# Mutating an antibody Fv against a DUF3791 protein

The target is a DUF3791 domain-containing protein from unclassified Adlercreutzia: MDRQREITYMQVRMARCAMRTWDATLSQVSQRFAKYDVTAYIEQNYDLLHLEGDEAVFEDVAAYVNRREAEEHAQAR

The starting Fv, with heavy (HC) and light (LC) chains each numbered sequentially: VH: QVQLVQSGAEVRKPGASVKVSCKASGDSFTDYYISWVRQAPGQGLEWMGSIDPYYGDTAYAQKFQGRVTITADESTSTAYMELSSLRSEDTAIYYCARDDEESGGMGSWGKGTLVTVSS VL: DIQMTQSPSTLSASIGDRVTITCRASEGISSFLAWYQQKPGKAPKLLIYKASNLQSGAPSRFSGSGSGTDFTLTISSLQPDDFATYYCQQYKRRVPTFGGGTKLEIK

Folding the sequences together gives this model.
């Protein structure tokens, strides 16, 4: 199985999870993922993340995004 | 709201293989994992493996690794589970189930396929 | 694999009773736990997901609680339709696992 294809699929599944959970369009999710480098985060952590079910992976991704947002707001003060 | 229709009961001898089908009705066959769960008479539920029908990505329980093959055919909206080197202990009802989008649990189940392995 | 231990294996109760069933995971699963109900000759039915969320269509007398390793399923007032076998399942990992089941019988 092609590792790069597996990583890409996880990135797509997490975008779909985000659309549902954040009640957001694909465009809105794509912008937020790009802002915080979520696709790179998934790629860099793939070996650990792929051991988890999709819901657990999304919890990790969402926590990562929340941490990045909190850091951004603290710096903008 | 999705219906999963499984193939009929099977009888096999030890050492043979069996292939059970699970046809999904409705849209979005490729959007959800299909899992296979078995239940021996009087016993509990045992997860065997799953497939992502879009990418063909599979996962298997360690107990079945090497004996089970799960496949999917998008054109017919049908998943398959093949179990090889059958033993009498493989006599069980084999269920297919689809993940529920909102919950992530197995929200839709087929009615099961009885596989009997006897000499 | 994460092992799921259910207790008791069999429970006898009367209509109207408050019933609790427990499930323990061999390692932390956060809240990624589901409960299923199975009646004889029927496929399992999803009741609870994410430890405490009631599946659409499930009766409100069912509730779930817990996080980490220890989880409970509660039926607040047992009804005749509730006599069945109940299974927990972790889905924290890519390879999910079921508990051994709890058979709920009429006393």
């Amino acid at each position: 199985m092609d590792r790069q294809r597996e990583i890409t699929y996880m990135q797509v599944r997490m975008a779909r999870c985000a659309m549902r959970t954040w009640d957001a369009t694909l465009s809105q999710v794509s912008q937020r993922f790009a802002k915080y480098d979520v696709t790179a985060y998934i790629e860099q952590n793939y070996d650990l993340l792929h051991l988890e079910g999709d819901e657990a992976v999304f919890e990790d991704v969402a926590a990562y995004v929340n941490r990045r947002e909190a850091e951004e707001h603290a710096q903008a003060r | 709201q999705v219906q999963l229709v499984q193939s009929g009961a099977e009888v096999r001898k030890p050492g043979a293989s069996v292939k059970v089908s699970c046809k999904a009705s409705g849209d979005s066959f490729t959007d959800y994992y299909i899992s296979w769960v078995r239940q021996a008479p009087g016993q509990g539920l045992e997860w065997m493996g799953s497939i992502d029908p879009y990418y063909g990505d599979t996962a298997y329980a360690q107990k079945f690794q090497g004996r089970v093959t799960i496949t999917a055919d998008e054109s017919t909206s049908t998943a398959y589970m093949e179990l090889s080197s059958l033993r009498s202990e493989d006599t069980a009802i084999y269920y297919c189930a689809r993940d529920d989008e909102e919950s992530g649990g197995m929200g839709s189940w087929g009615k099961g396929t009885l596989v009997t392995v006897s000499s | 694999d994460i092992q799921m231990t259910q207790s008791p294996s069999t429970l006898s109760a009367s209509i109207g009773d408050r019933v609790t069933i427990t499930c323990r995971a061999s390692e932390g699963i956060s809240s990624f736990l589901a409960w299923y109900q199975q009646k004889p000759g029927k496929a399992p039915k999803l009741l609870i997901y994410k430890a405490s969320n009631l599946q659409s269509g499930a009766p409100s007398r069912f509730s779930g609680s817990g996080s980490g390793t220890d989880f409970t399923l509660t039926i607040s007032s047992l009804q005749p339709d509730d006599f069945a076998t109940y299974y927990c399942q972790q889905y924290k990992r890519r390879v999910p696992t079921f508990g051994g089941g709890t058979k709920l019988e009429i006393k």

All structures and outcomes here are computed predictions, and none has been measured.

## 1. HC Y33N

HC Tyr33, in CDR-H1, rests against target Asp54. The predicted effect of Y33N is that binding gets neither stronger nor weaker. The smaller asparagine only grazes Asp54, suggesting that the ring contributes little here. The starting design remains the reference.

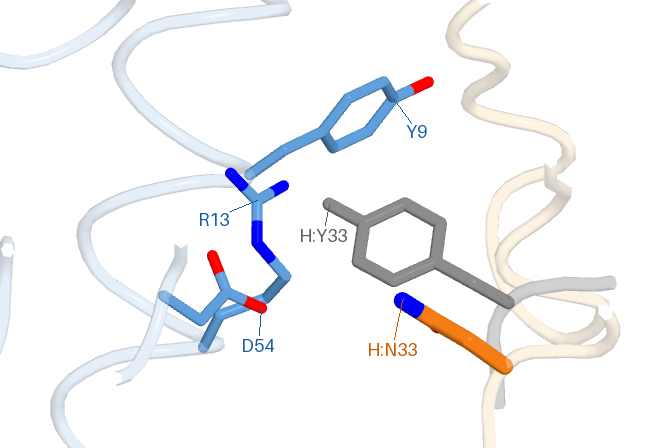
HC Y33N near target Tyr9, Arg13 and Asp54, with the old side chain gray, the new one orange and target residues blue. Only one of the repeated predictions is pictured each time, with dashes for its possible hydrogen bonds; some don't hold up in repeat predictions, and the text doesn't count them.

## 2. HC Y55F

HC Tyr55, in CDR-H2, lies against target Tyr9. Introducing Y55F raises predicted affinity, making this candidate the reference. Phenylalanine contacts target Tyr9, Val12 and Arg13, while HC Asp52 gains a salt bridge to Arg13. Without its hydroxyl, the ring probably settles better onto this largely nonpolar stretch of helix.

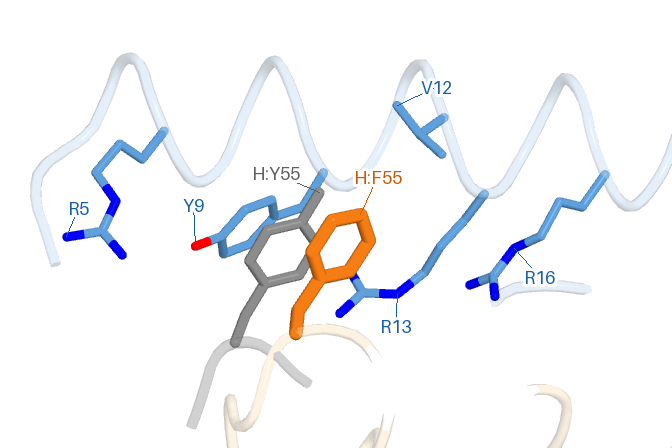
HC Y55F with target Arg5, Tyr9, Val12, Arg13 and Arg16.

## 3. LC S30T + Y91A

LC Ser30, in CDR-L1, brushes target Glu59, and LC Tyr91, in CDR-L3, leans on target Glu55. The pair is a predicted regression from the reference. Threonine makes no lasting contact, alanine only skims target Gly53, and HC Phe55 loses target Arg13. Removing the ring from Glu55 is a plausible cause, though neither mutation is tested alone.

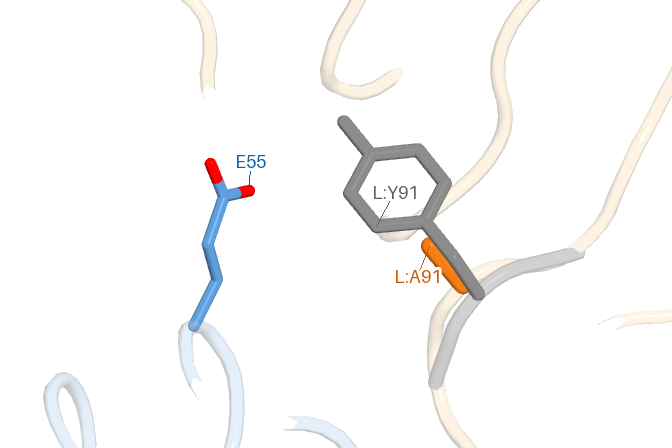
LC Y91A beside target Glu55.

## 4. HC Y54F

HC Tyr54, in CDR-H2, makes glancing contact with target Arg16. Modelled binding by the Y54F variant resembles that of the reference, which stays in place. Phenylalanine meets Arg16 just as lightly, so the hydroxyl seems dispensable.

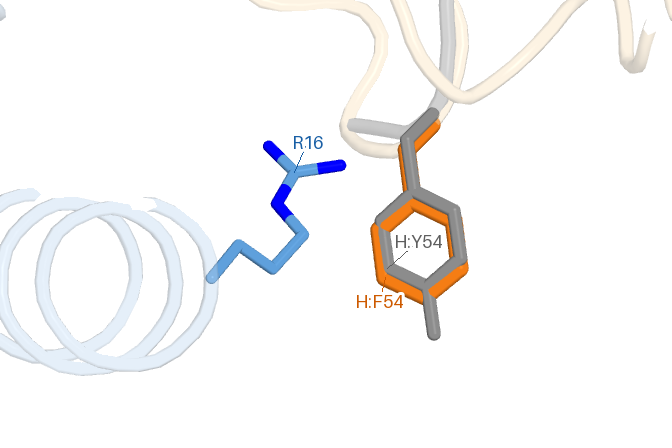
HC Y54F beside target Arg16.

## 5. HC D57N + G104D

HC Asp57, in CDR-H2, contacts target Tyr9 and forms a salt bridge with Arg13. HC Gly104, in CDR-H3, grazes target Glu55. In this model, the pair leaves the binder no better or worse at binding, and is not kept.

Asparagine retains Tyr9, but Arg13 loses both salt bridges and its contact with HC Phe55. HC Asp104 presses against Glu55, whose like charge is now also near HC Asp99. A gain and a loss could be cancelling.

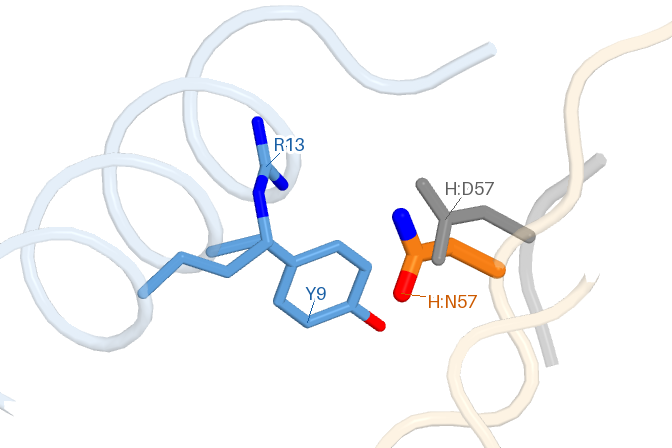
HC D57N with target Tyr9 and Arg13.

## 6. HC F55R

HC Phe55 covers target Tyr9, Val12 and Arg13. Predicted binding under F55R is severely impaired. Arginine keeps only Tyr9, and the bridge from HC Asp52 to Arg13 breaks. A positive charge probably suits neither the nonpolar patch nor the target arginines beside it.

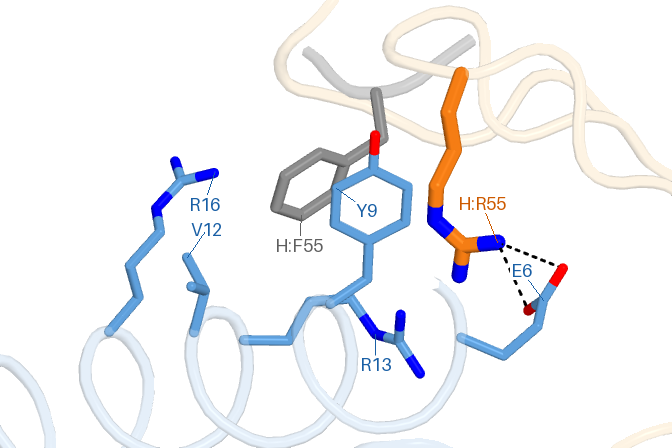
HC F55R with target Glu6, Tyr9, Val12, Arg13 and Arg16.

## 7. HC G104D + LC R94K

HC Gly104 sits at the edge of target Glu55, while LC Arg94, in CDR-L3, shares a backbone hydrogen bond with target Leu51. The predicted effect of the pair is stronger binding, and both mutations enter the reference.

Lysine keeps that bond and adds one to the backbone of target His50. HC Asp104 again contacts Glu55, with HC Asp99 nearby. The added bond and closer packing may outweigh the repulsion between acids, but the credit cannot be divided.

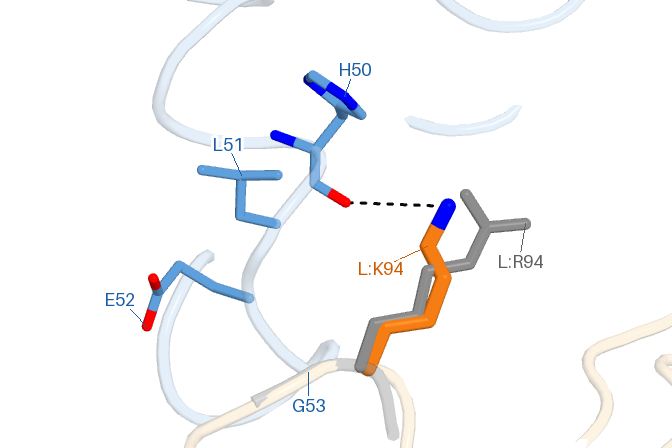
LC R94K with target His50, Leu51, Glu52 and Gly53.

## 8. HC D52Q + LC K94N

HC Asp52, in CDR-H2, forms salt bridges with target Arg13 and Arg16. LC Lys94 bonds to the backbone of target His50 and Leu51. Introducing these mutations sharply lowers predicted affinity.

Glutamine has no stable contact and the binder shifts: HC Asp57 leaves target Tyr9, and HC Asp31 picks up Arg16. Since asparagine keeps both hydrogen bonds and adds packing against Leu51, the lost acid is the likelier cause, though it is not isolated.

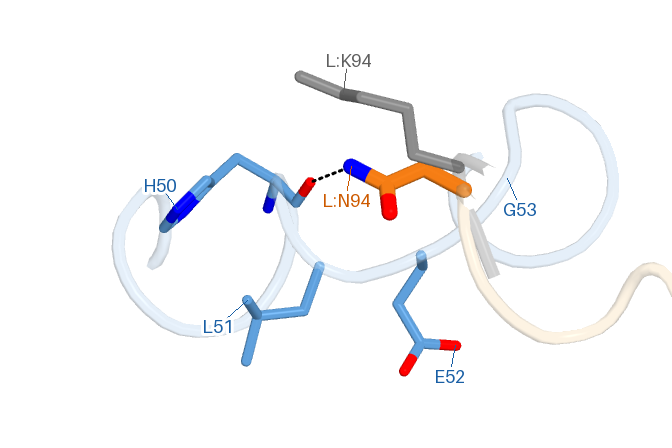
LC K94N with target His50, Leu51, Glu52 and Gly53.

## 9. HC E101I

HC Glu101, in CDR-H3, lightly touches target Arg20. E101I is a step back from the reference in predicted binding. Isoleucine touches Arg20 just as lightly, while LC Arg93 loses its salt bridge to target Glu52. Weaker long-range attraction to Arg20 may contribute, but the local contacts offer no clear explanation.

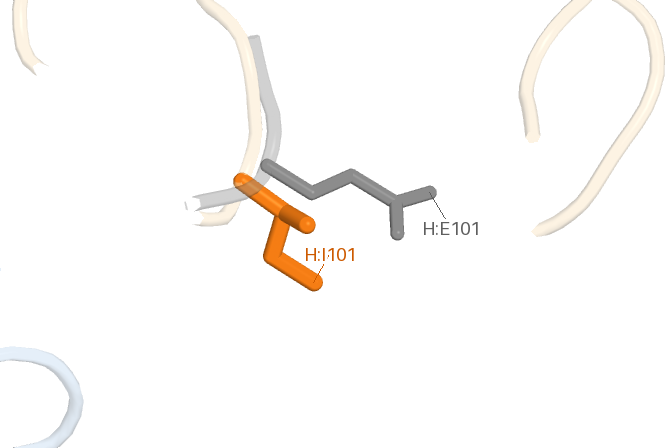
HC E101I, with no target residue close enough to draw.

## 10. HC E102T

Neighbouring HC Glu102 has no persistent contact with the target. Computed binding by the E102T variant resembles that of the reference, which is retained. Threonine makes no lasting contact either, as expected for a position outside the interface.

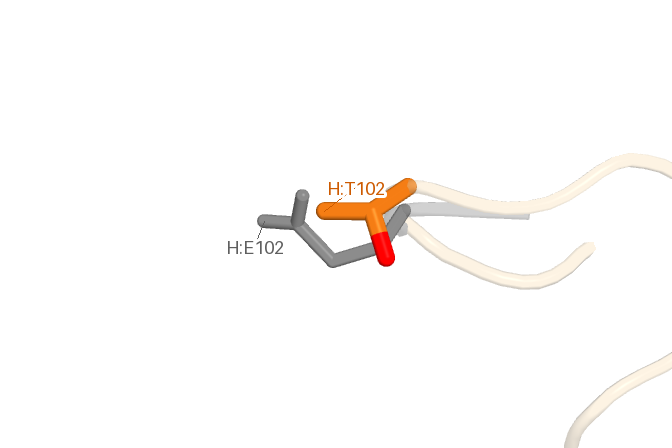
HC E102T, with no target residue near enough to show.

## 11. HC Y54F + D57L

HC Tyr54 brushes target Arg16. HC Asp57 contacts target Tyr9 and bridges to Arg13, though it lies near the like-charged Glu6. In this model, the pair appears to leave the binder worse at binding.

Phenylalanine still brushes Arg16, while leucine touches only target Met1. Arg13 loses both salt bridges and HC Phe55, which points toward D57L as the cause.

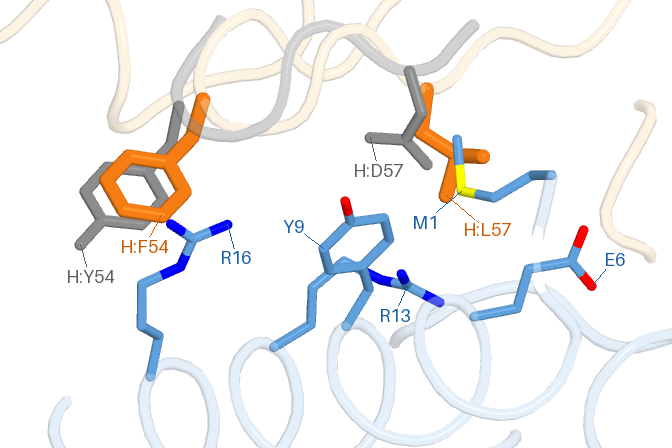
HC D57L and Y54F with target Met1, Glu6, Tyr9, Arg13 and Arg16.

## 12. HC Y54F

This candidate alters only HC Tyr54, at the fringe of target Arg16. Predicted binding under Y54F is preserved, and the reference keeps tyrosine. The faint contact is unchanged, as in candidate 4.

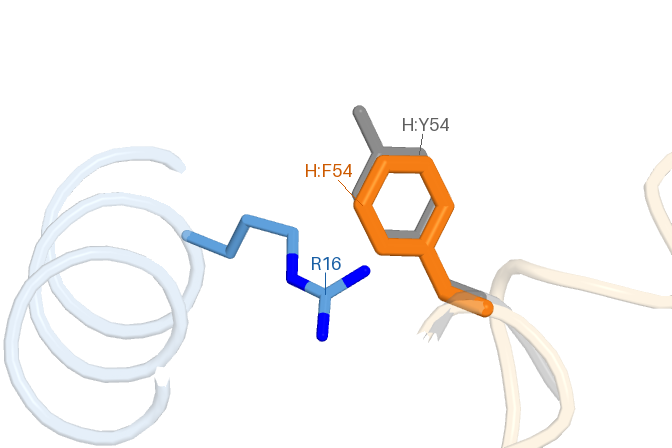
HC Y54F next to target Arg16.

## 13. HC D57L

Here only HC Asp57 changes, the residue that meets target Tyr9 and Arg13 near Glu6. The predicted effect of D57L is weaker binding. Leucine reaches target Met1 and Tyr9, but Arg13 again loses both bridges and HC Phe55.

This mutation is enough to account for candidate 11. Asparagine gave up the same Arg13 contacts without a net cost in candidate 5, so either polarity matters more than charge here or G104D compensated.

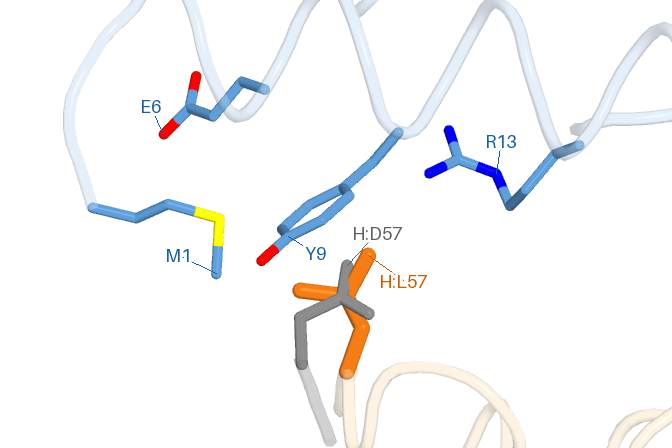
HC D57L with target Met1, Glu6, Tyr9 and Arg13.

## 14. LC P96K

LC Pro96, in CDR-L3, makes no regular contact with the target. Introducing P96K raises predicted affinity, and this candidate becomes the reference. Lysine just reaches target Gly53, and HC Asp57 no longer sits close to target Glu6.

So light a contact explains little. The positive charge may complement target Glu52, Asp54 and Glu55, or removing proline may let the loop relax.

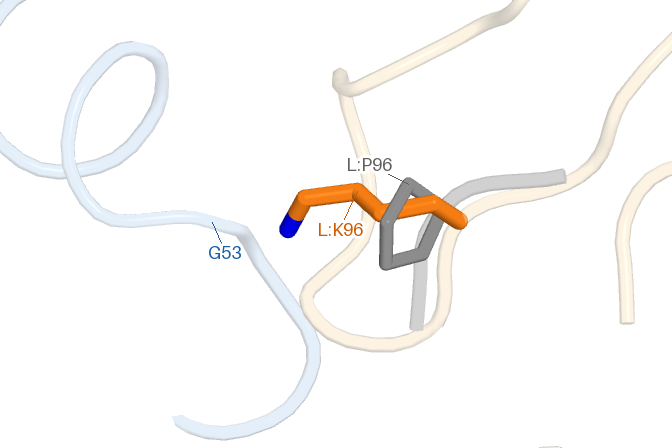
LC P96K near target Gly53.

## 15. HC Y33F

In this reference, HC Tyr33 hydrogen-bonds to target Arg13 and Asp54 and rests against the latter. Y33F brings no predicted change and is not adopted. Phenylalanine loses those bonds and lies against Arg13, which no longer packs with HC Asp52 or Phe55. As with asparagine, the position seems tolerant.

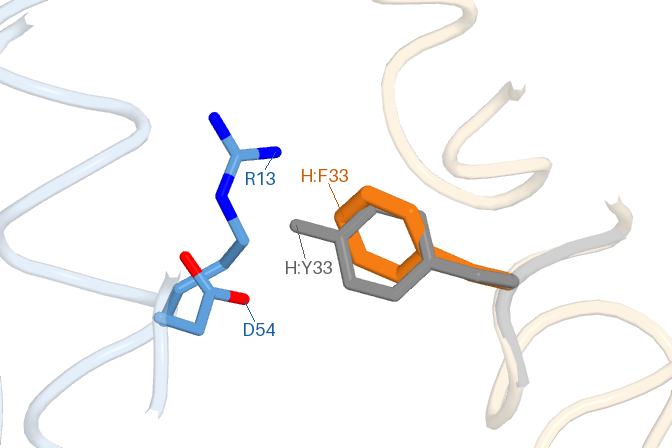
HC Y33F with target Arg13 and Asp54.

## 16. HC D57Y + LC F32W

HC Asp57 engages target Tyr9 and Arg13, while LC Phe32, in CDR-L1, lies across target Glu55, Ala56 and Glu59. Modelled binding by this variant trails the reference by a wide margin.

Tryptophan keeps the same partners, but the new tyrosine contacts target Glu6 and Tyr9 and gives up the salt bridge. HC Asp52 gains Tyr9, and HC Tyr33 replaces HC Asp52 and Phe55 in packing against Arg13. Extra bulk may disturb this cluster, although tryptophan could share the blame.

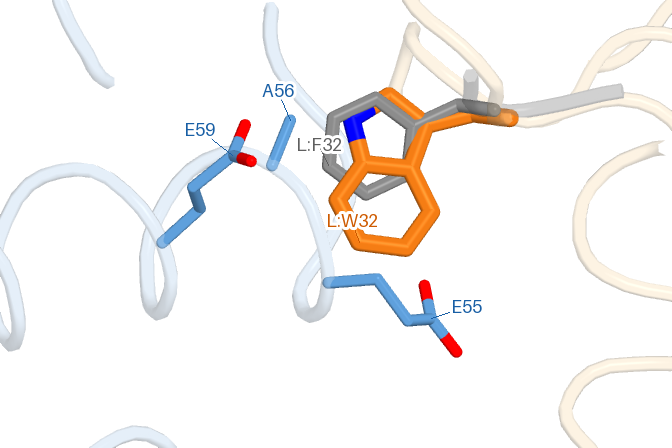
LC F32W with target Glu55, Ala56 and Glu59.

## 17. HC D57L + LC F32L

These mutations again replace HC Asp57, beside target Tyr9 and Arg13, and LC Phe32, over target Glu55, Ala56 and Glu59. In this model, they leave the binder worse at binding.

LC Leu32 keeps its partners, and LC Ser30 gains a hydrogen bond to Glu59. HC Leu57 retains Tyr9, but both bridges to Arg13 disappear. D57L was already unfavorable alone, so the effect of F32L remains uncertain.

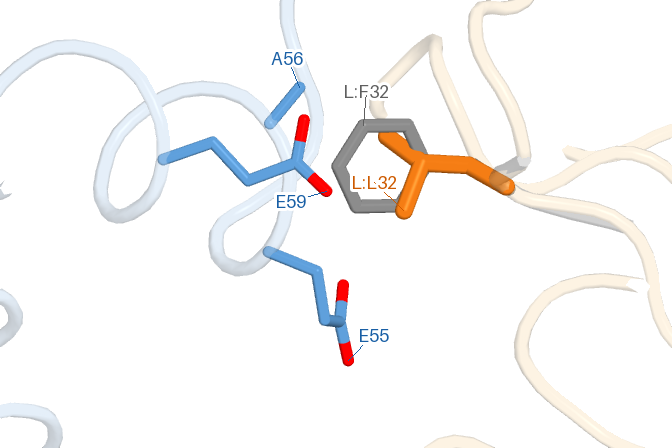
LC F32L with target Glu55, Ala56 and Glu59.

## 18. HC F55Y

This mutation restores the hydroxyl to HC Phe55, which spans target Tyr9, Val12 and Arg13. Predicted binding under F55Y is impaired. Tyrosine keeps Tyr9 and Val12, but both it and HC Asp52 lose Arg13, and HC Asp57 leaves Tyr9. Mirroring candidate 2, the hydroxyl seems to unsettle the surrounding contacts.

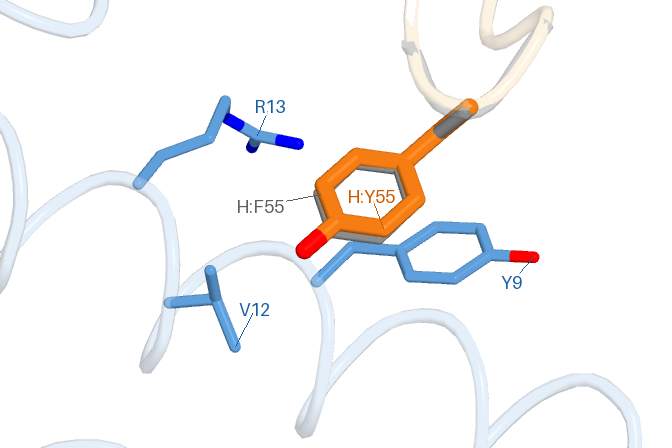
HC F55Y with target Tyr9, Val12 and Arg13.

## The final design

The best design is candidate 14, carrying HC Y55F + G104D and LC R94K + P96K. Its interface is modelled with confidence, and it is predicted to bind far better than the start.

Its sequence is: VH: QVQLVQSGAEVRKPGASVKVSCKASGDSFTDYYISWVRQAPGQGLEWMGSIDPYFGDTAYAQKFQGRVTITADESTSTAYMELSSLRSEDTAIYYCARDDEESDGMGSWGKGTLVTVSS VL: DIQMTQSPSTLSASIGDRVTITCRASEGISSFLAWYQQKPGKAPKLLIYKASNLQSGAPSRFSGSGSGTDFTLTISSLQPDDFATYYCQQYKRKVKTFGGGTKLEIK

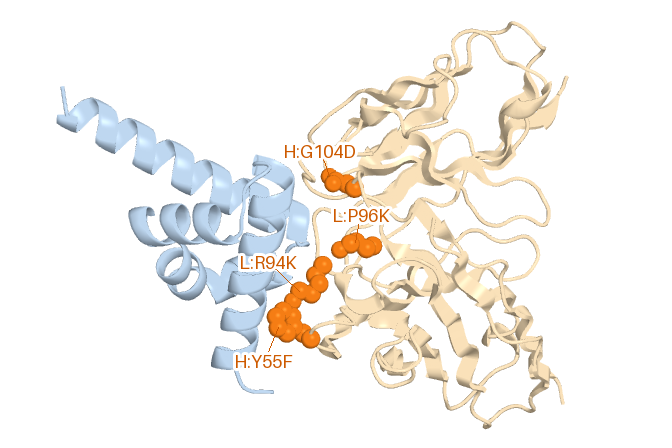
The final complex, with the target pale blue, the binder pale orange and mutated side chains as orange spheres.

## What this target wants

Against target Tyr9, Val12, Arg13 and Arg16, the predictions favor a nonpolar ring flanked by small acids: HC Phe55, Asp52 and Asp57. Avoid tyrosine or arginine at HC 55 and leucine at HC 57. Candidates with glutamine at HC 52 or tyrosine at HC 57 fare very poorly, though each carries a second mutation.

Along target His50 to Glu59, the predictions favor a positively charged CDR-L3 with aromatic support. LC Lys92 pairs with Glu52 and bonds to the Gly53 backbone, LC Lys94 holds the backbone of His50 and Leu51, and lysine improves on proline at LC 96. LC Phe32 and Tyr91 cover Glu55 and are best retained, although neither is varied alone.

HC Asp104 is accommodated beside target Glu55 despite their like charges, and HC 101 prefers glutamate to isoleucine. HC 33, 54 and 102 tolerate the mutations tried, with no predicted gain.